# Reading a nanobody's interface with ribonuclease VapC

The target is ribonuclease VapC from the Microgenomates group.

Target sequence: MDKFLIDSDIIIWYLKGRDKEVQLLEELSRKGELFTSVVTIAEIRAGLTKDAKKIIRELKNIFKPLDITEEIAELTGEFKQKYKLDIADMFIAATAVVNKLTLVTYNKKHFSMPQIKLYSVSTPR

Starting nanobody, numbered sequentially along the chain: QVQLQESGGGLVQAGGSLRLSCAASGTIDSIIWVGWYRQAPGKERELVAGILGESSTDYADSVKSRFTISRDNAKNTVYLQMNSLKPEDTAVYYCAARTFLSRFEQYWGQGTQVTVSS

Predicted complex (target, then binder):
Amino acid sequence: MDKFLIDSDIIIWYLKGRDKEVQLLEELSRKGELFTSVVTIAEIRAGLTKDAKKIIRELKNIFKPLDITEEIAELTGEFKQKYKLDIADMFIAATAVVNKLTLVTYNKKHFSMPQIKLYSVSTPR
Amino acid sequence: QVQLQESGGGLVQAGGSLRLSCAASGTIDSIIWVGWYRQAPGKERELVAGILGESSTDYADSVKSRFTISRDNAKNTVYLQMNSLKPEDTAVYYCAARTFLSRFEQYWGQGTQVTVSS
């Protein structure tokens, strides 16, 4: 029933095997569907060398990637203008709003928009 | 299924070295991640080092430059070379592996004790 958009840092720590993120994502997968942005896919791919295709394929079995649509791009521009934060974060924010997803992130300060629903994460990072 | 067996733990003086081994058996062709965790008494389990795929390694900040993870595919064995050991490295070390990211399932060894004395 619930739909979660998972921020890049959480997925990266999961890939590295950090126990907190492994446990968090397992818990969330029982509560609902997991999504990511194609922006996040790009960030992860940039950090991989060998086995990149296999690892990205495996990630897509867990996290349904969401494309940047024209609506998302325009809202990203509005957020960028208003909040003046990193554009990758603004794409993530706009993706969550347009697709009505709950955002899972450690960077709550970067996602103060009233339109965003945030998941309560117990581990500050 | 995957079975993991650790070896190489023991007692060592500070500044010394140990090499931990983790032998994998079973359906090992599908292992996509393998690594080492440790847990000291009264503390939470923490990741020490891991390999994603063939060669993408990562280390906890506390062990960087002192520990090296490596993999010998011919022997289906993962190693943790631990140099310049400190008393705070004292813990039970666990080997772990994942065969599919989408199942969130990890296979675990039984653990091997590493004790570093002053």
């Amino acid at each position: 029933m619930d739909k979660f958009l998972i921020d890049s840092d959480i997925i990266i720590w999961y890939l590295k095997g950090r126990d907190k993120e492994v446990q968090l994502l397992e818990e969330l997968s029982r509560k609902g569907e997991l999504f990511t942005s194609v922006v996040t896919i790009a960030e992860i791919r940039a950090g991989l060398t060998k086995d990149a295709k296999k690892i990205i394929r495996e990630l897509k079995n867990i996290f349904k990637p969401l494309d940047i649509t024209e609506e998302i791009a325009e809202l990203t521009g509005e957020f960028k203008q208003k909040y003046k934060l990193d554009i990758a974060d603004m794409f993530i924010a706009a993706t969550a709003v347009v697709n009505k997803l709950t955002l899972v992130t450690y960077n709550k300060k970067h996602f103060s928009m009233p339109q965003i629903k945030l998941y309560s994460v117990s581990t500050p990072r | 299924q995957v079975q993991l067996q650790e070896s190489g733990g023991g007692l060592v003086q500070a500044g010394g070295s140990l090499r931990l081994s983790c032998a994998a058996s079973g359906t090992i062709d599908s292992i996509i991640w393998v690594g080492w965790y440790r847990q000291a008494p009264g503390k939470e389990r923490e990741l020490v080092a891991g390999i994603l795929g063939e060669s993408s390694t990562d280390y906890a900040d506390s062990v960087k430059s002192r520990f090296t993870i490596s993999r010998d595919n011919a022997k289906n064995t993962v190693y943790l070379q631990m140099n310049s050991l400190k008393p705070e490295d004292t813990a039970v070390y666990y080997c772990a592996a994942r065969t599919f990211l989408s199942r969130f399932e990890q296979y675990w060894g039984q653990g091997t004790q590493v004790t570093v004395s002053s």

All structures and binding outcomes here are computer predictions, not laboratory measurements.

## CDR2 and CDR3 side chains

Problem: The binder's Leu52, in CDR2, rests against the target's Leu15 and Ile55. Would L52E tighten or loosen the predicted grip?

Solution: Loosen it sharply, leaving no reliable pose. A charged carboxylate is probably costly to bury against two greasy side chains.

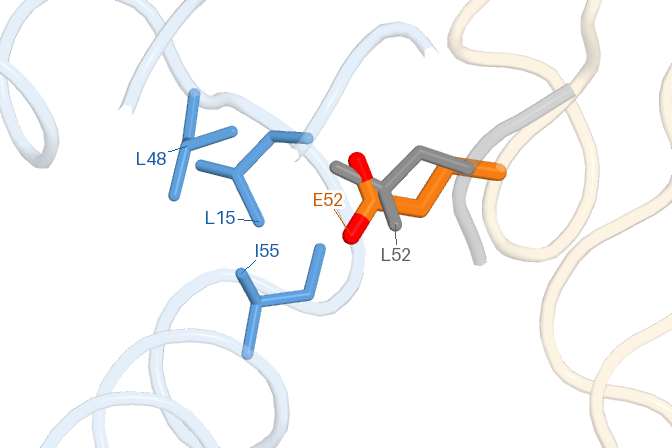
L52E overlaid on the earlier pose near target Leu15, Leu48 and Ile55, with the old side chain gray, the new one orange and target residues blue. These views use one predicted model apiece and draw its polar contacts as dashes; the text counts only contacts that most of the models share.

Problem: In CDR3, Phe104 lies against the target's Tyr14, Leu25, Glu26, Ser29 and Ile62. Does F104K make the binder stickier?

Solution: No, it is predicted to be far less sticky, with no convincing placement. Despite the nearby glutamate, this patch seems to need a broad nonpolar surface that lysine lacks.

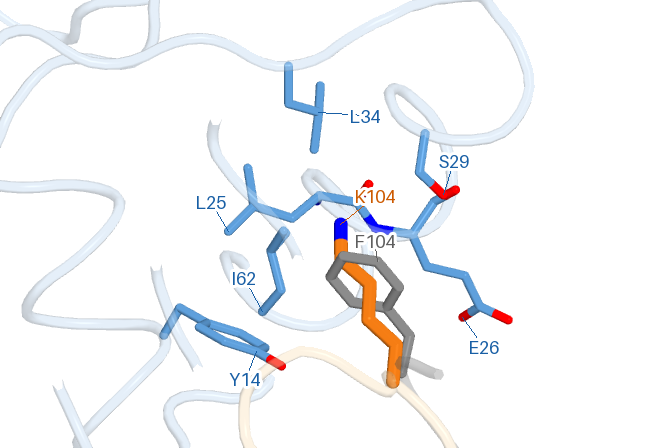
F104K overlaid on the earlier pose among target Tyr14, Leu25, Glu26, Ser29, Leu34 and Ile62.

Problem: Imagine a variant differing from the best design so far only by L52S, replacing the leucine beside target Leu15 and Ile55. How would its affinity compare?

Solution: Predicted affinity is much lower. The binder shifts, Ser52 meets target Lys16 instead, and framework Tyr37 loses its hydrogen bond to target Gly17. Serine is probably too small and polar to anchor the loop.

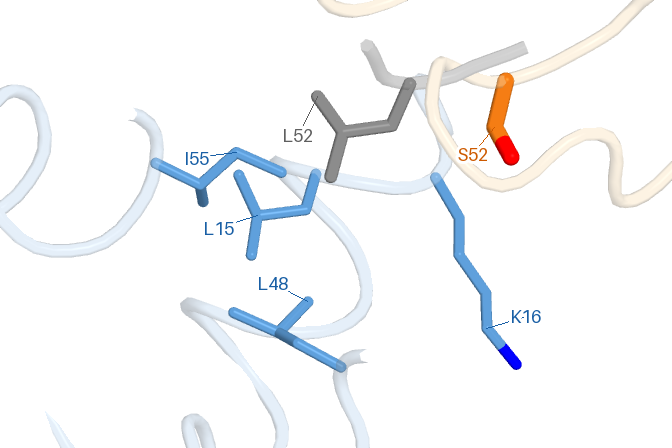
L52S near target Leu15, Lys16, Leu48 and Ile55.

Problem: The binder's Glu54 makes a backbone hydrogen bond to target Asp51, bringing two negative charges close. Does E54Y give better affinity?

Solution: No, computed affinity is much poorer. Tyrosine keeps the bond and removes the like-charge pairing, but binder Asp58 loses its salt bridge to target Lys16. Relieving an apparent repulsion does not guarantee a gain.

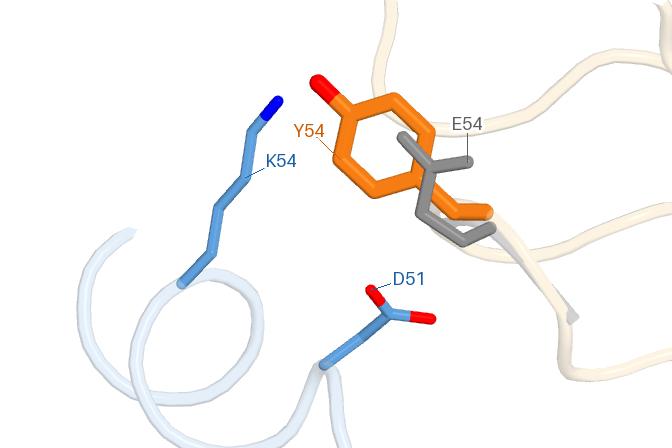
E54Y beside target Asp51 and Lys54.

Problem: Ser102 in CDR3 only grazes the target's Glu58 and Ile62. True or false: S102L weakens binding.

Solution: True, it is predicted to become much weaker. Leu102 finds no lasting partner, while neighboring Leu101 loses touch with target Tyr14 and Glu58. The larger side chain may rearrange the loop.

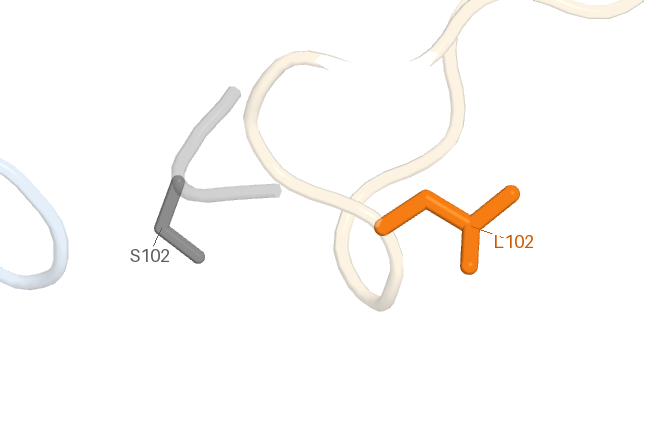
S102L, with the old binder overlaid on the new pose and no target residue close enough to draw.

Problem: Ser55 in CDR2 brushes the target's Lys50 and Asp51. Would S55A tighten or loosen the grip?

Solution: Loosen it, the prediction says. Alanine makes the same faint contacts, yet binder Arg98 and Leu101 each lose a hydrogen bond to target Tyr14. Nothing local explains this.

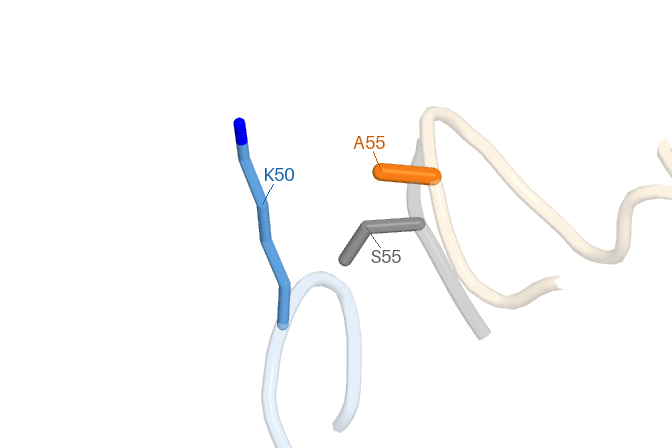
S55A beside target Lys50.

## Around the target's Leu15, Ile55 and Glu58

Problem: The best design so far is still the starting one, with Leu52 on target Leu15 and Ile55. Does L52D make it stickier?

Solution: No, it is predicted to be far less sticky, without a dependable pose. Like glutamate, aspartate brings charge to a nonpolar patch.

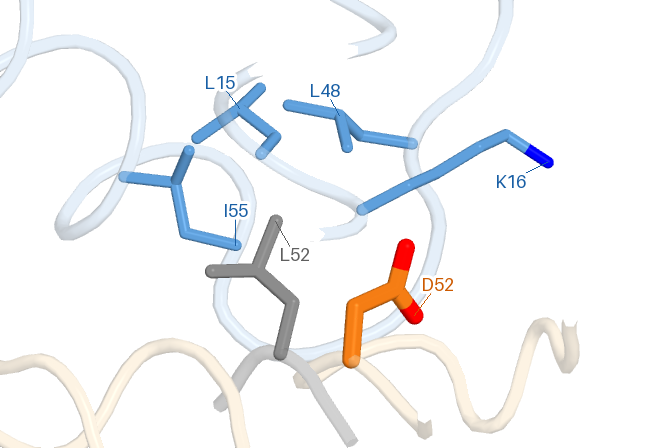
L52D near target Leu15, Lys16, Leu48 and Ile55.

Problem: Imagine trimming that same leucine, which touches target Leu15 and Ile55, with L52A. How would affinity compare?

Solution: Expected affinity is much lower, and the pose is again uncertain. Alanine is nonpolar but probably too short to reach both partners.

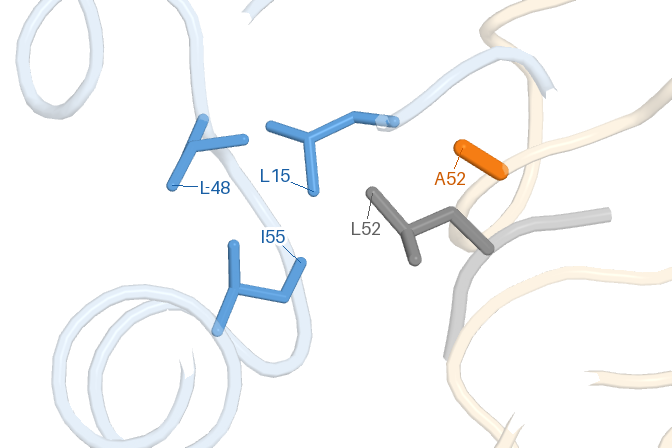
L52A near target Leu15, Leu48 and Ile55.

Problem: Phe100 in CDR3 makes only glancing contact with target Glu58. Does F100Y give better affinity?

Solution: No, predicted affinity is much poorer. Tyr100 holds no consistent contact, and framework Arg45 loses its salt bridge to target Asp19. The contacts do not show why one hydroxyl costs so much.

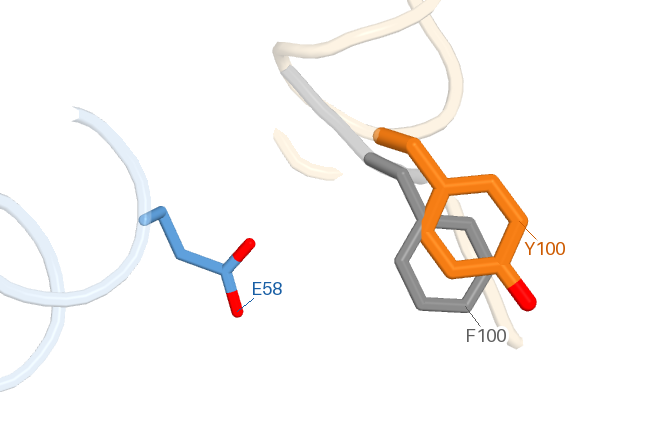
F100Y beside target Glu58.

Problem: L52M places methionine where the binder's leucine meets target Leu15 and Ile55. True or false: this weakens binding.

Solution: True, modelled binding is far weaker, and no trustworthy pose emerges. Methionine is greasy and similar in size, so leucine's branched shape may matter too.

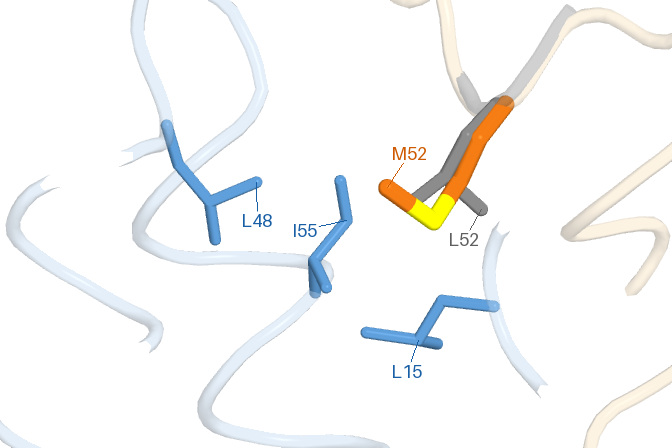
L52M near target Leu15, Leu48 and Ile55.

Problem: Would L52F, putting a ring in leucine's place against target Leu15 and Ile55, tighten or loosen the grip?

Solution: The predicted grip loosens, though less than with the earlier replacements. Phe52 keeps both partners, but binder Arg98 and Leu101 each lose a hydrogen bond to target Tyr14. The ring probably covers the patch while nudging its surroundings.

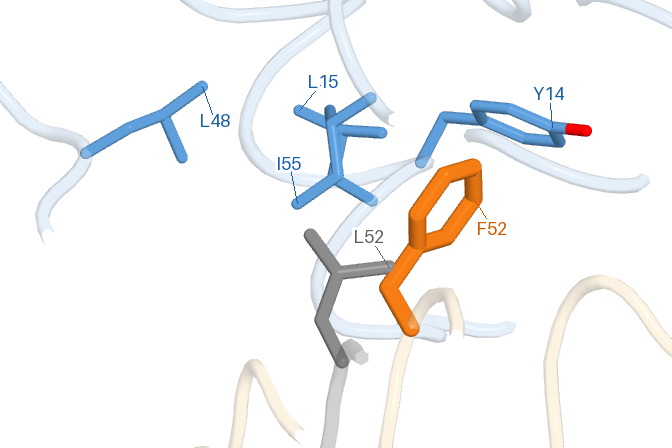
L52F near target Tyr14, Leu15, Leu48 and Ile55.

## The target's loops and Tyr14

Problem: The binder's Trp33 hydrogen-bonds to the backbone of target Lys16 and touches Gly17, while Asp58 forms a salt bridge with Lys16. Ser56 has no stable partner, and Phe100 skims target Glu58. Do W33Q, S56N, D58N and F100W together make the binder stickier?

Solution: Yes, it is predicted to be stickier, and this variant becomes the best design so far. Gln33 keeps the backbone bond, and Asn58 touches Lys16 without the salt bridge. Asn56 rests on target Leu48 and hydrogen-bonds to Thr49 and the Lys50 backbone. Trp100 spreads across target Ile55, Glu58 and Ile62.

Amides suit exposed loop backbone, and a large ring can cover a helix face. Either could help, but no single change can be credited.

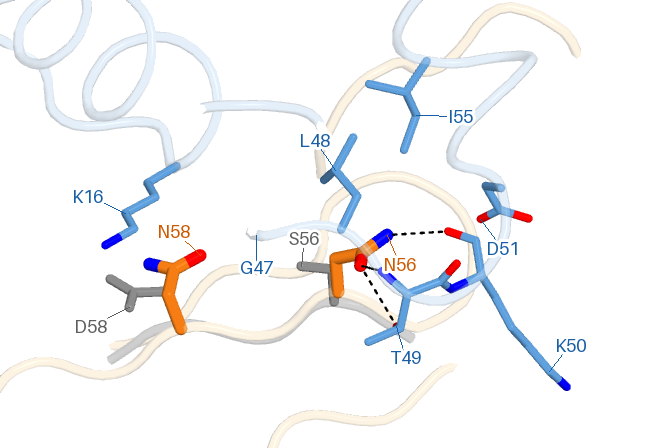
S56N and D58N near target Lys16, the Gly47 to Asp51 loop and Ile55.

Problem: In this new design, binder Arg103 bonds through its backbone to target Tyr14, bonds to the backbone of Asn61, and touches Ile62. Imagine adding only R103P. How would affinity compare?

Solution: Predicted affinity is higher, so the change is kept. Pro103 gives up Asn61 but retains the Tyr14 bond and Ile62 contact. Its ring may stiffen CDR3 in a useful shape.

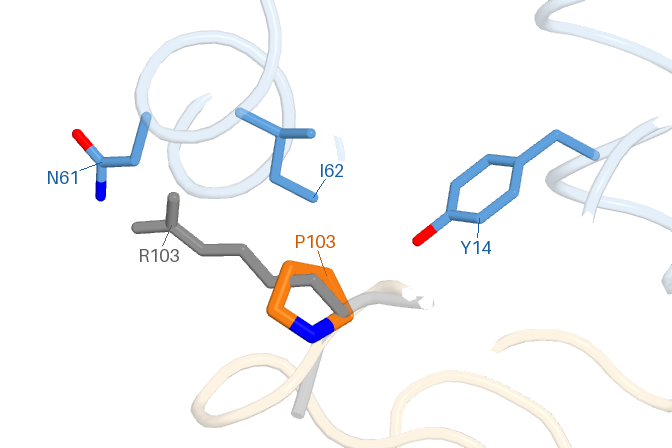
R103P near target Tyr14, Asn61 and Ile62.

Problem: Ile32 in CDR1 now just reaches target Tyr14. Does I32M give better affinity than the best design so far?

Solution: Yes, computed affinity is better, and this change also carries forward. Met32 settles against Tyr14, probably thanks to its longer, flexible side chain, although binder Arg98 loses a bond to the backbone of target Leu15.

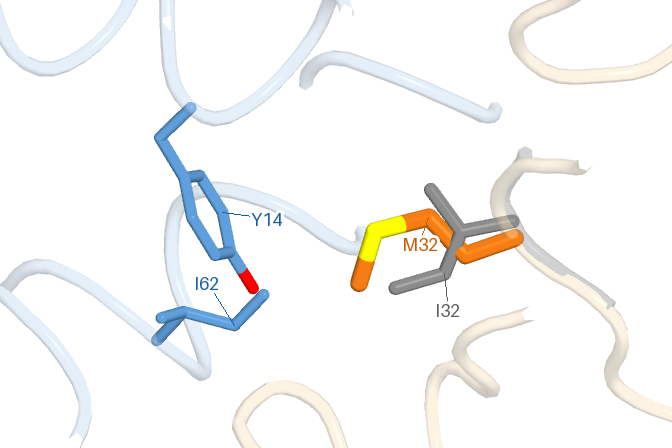
I32M near target Tyr14 and Ile62.

Problem: The binder's Ser55 now sits lightly beside target Thr49, Lys50 and Asp51. True or false: S55A weakens this design.

Solution: False; predicted binding barely shifts, and serine stays. Ala55 leans on Lys50 while binder Asn56 loses a hydrogen bond to Asp51, perhaps an even trade. The same change hurt the starting design, so context matters.

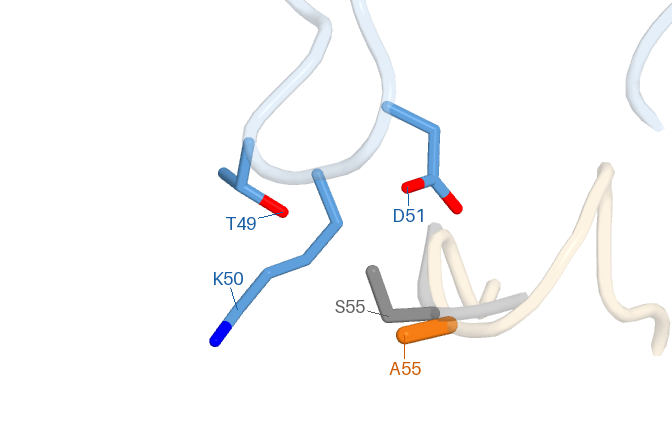
S55A beside target Thr49, Lys50 and Asp51.

Problem: The binder's Leu52 touches target Leu15 and Ile55, Ser55 grazes Thr49 to Asp51, Asn58 bonds to the Lys16 backbone, and Pro103 engages Tyr14 and Ile62. Would L52W, S55Q, N58T and P103L together tighten or loosen the grip?

Solution: Loosen it greatly, as modelled, so none is kept. Trp52 additionally reaches target Lys16 and Leu48, Gln55 bonds to Lys50 and Asp51, and Leu103 keeps proline's contacts. However, Thr58 lacks the Lys16 bond, and binder Asn56 loses Leu48 and its bond to the Thr49 backbone. Crowding in CDR2 is plausible, though no one change is isolated.

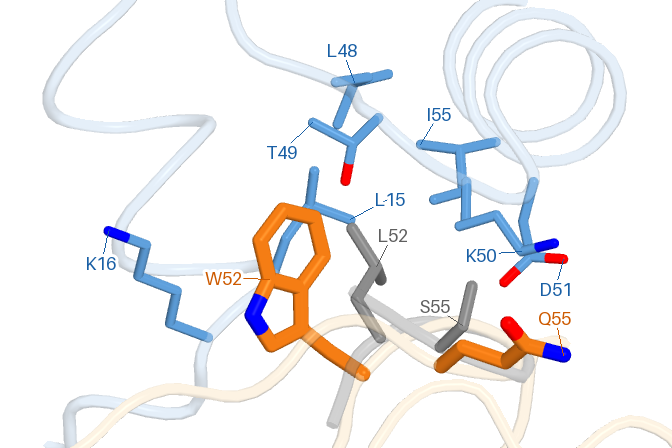
L52W and S55Q near target Leu15, Lys16, Leu48 to Asp51 and Ile55.

Problem: Arg98 in CDR3 hydrogen-bonds to both the backbone and side chain of target Tyr14, and lies against it and Val22. Does R98L make the binder stickier?

Solution: No, it is predicted to be far less sticky, with no credible pose. Leucine's side chain cannot supply those bonds, which probably help position the loop.

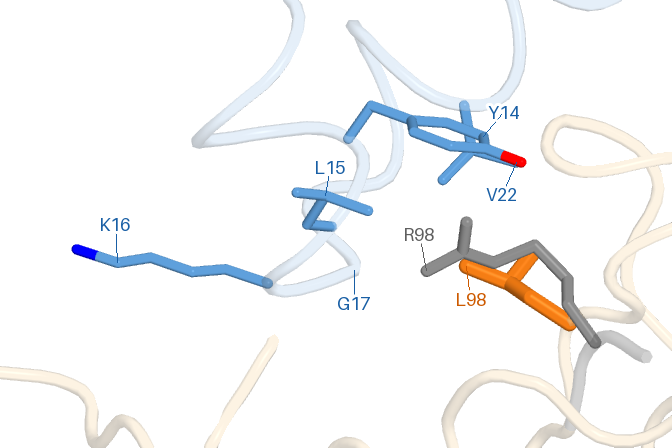
R98L overlaid on the earlier pose near target Tyr14 to Gly17 and Val22.

## The whole interface

The best design overall carries I32M, W33Q, S56N, D58N, F100W and R103P. It is predicted to bind far better than the start, with a confidently modelled interface.

Final nanobody: QVQLQESGGGLVQAGGSLRLSCAASGTIDSIMQVGWYRQAPGKERELVAGILGESNTNYADSVKSRFTISRDNAKNTVYLQMNSLKPEDTAVYYCAARTWLSPFEQYWGQGTQVTVSS

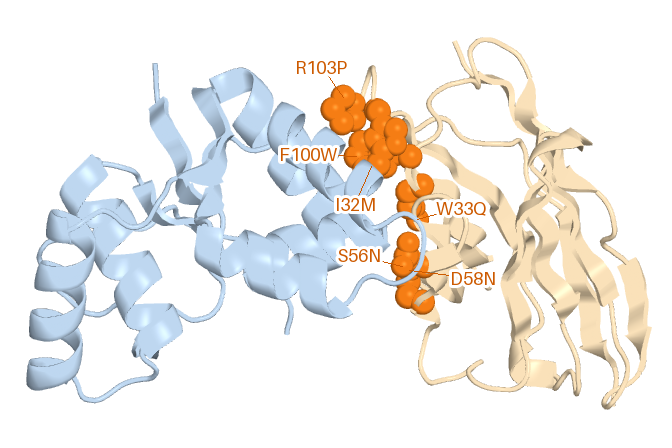
The final complex, with the target pale blue, the binder pale orange and side chains that differ from the start as orange spheres.

The predictions favor surrounding the target's Tyr14 with hydrogen bonds from binder Arg98, nonpolar packing from Met32 and Phe104, and a compact proline at 103. On target Leu15 and Ile55, they prefer Leu52 to every alternative tried.

The favored design also lays Trp100 across the target helix bearing Ile55 and Ile62, and offers amides at 33, 56 and 58 to the backbone around target Lys16 and Thr49, though these four were only introduced together. Framework Tyr37 and Arg45 hold target Gly17 and Asp19.

The predictions argue against charge or small side chains at binder position 52, lysine at 104 and leucine at 98. They also discourage tyrosine at 54 or 100 and leucine at 102, at least in the starting design.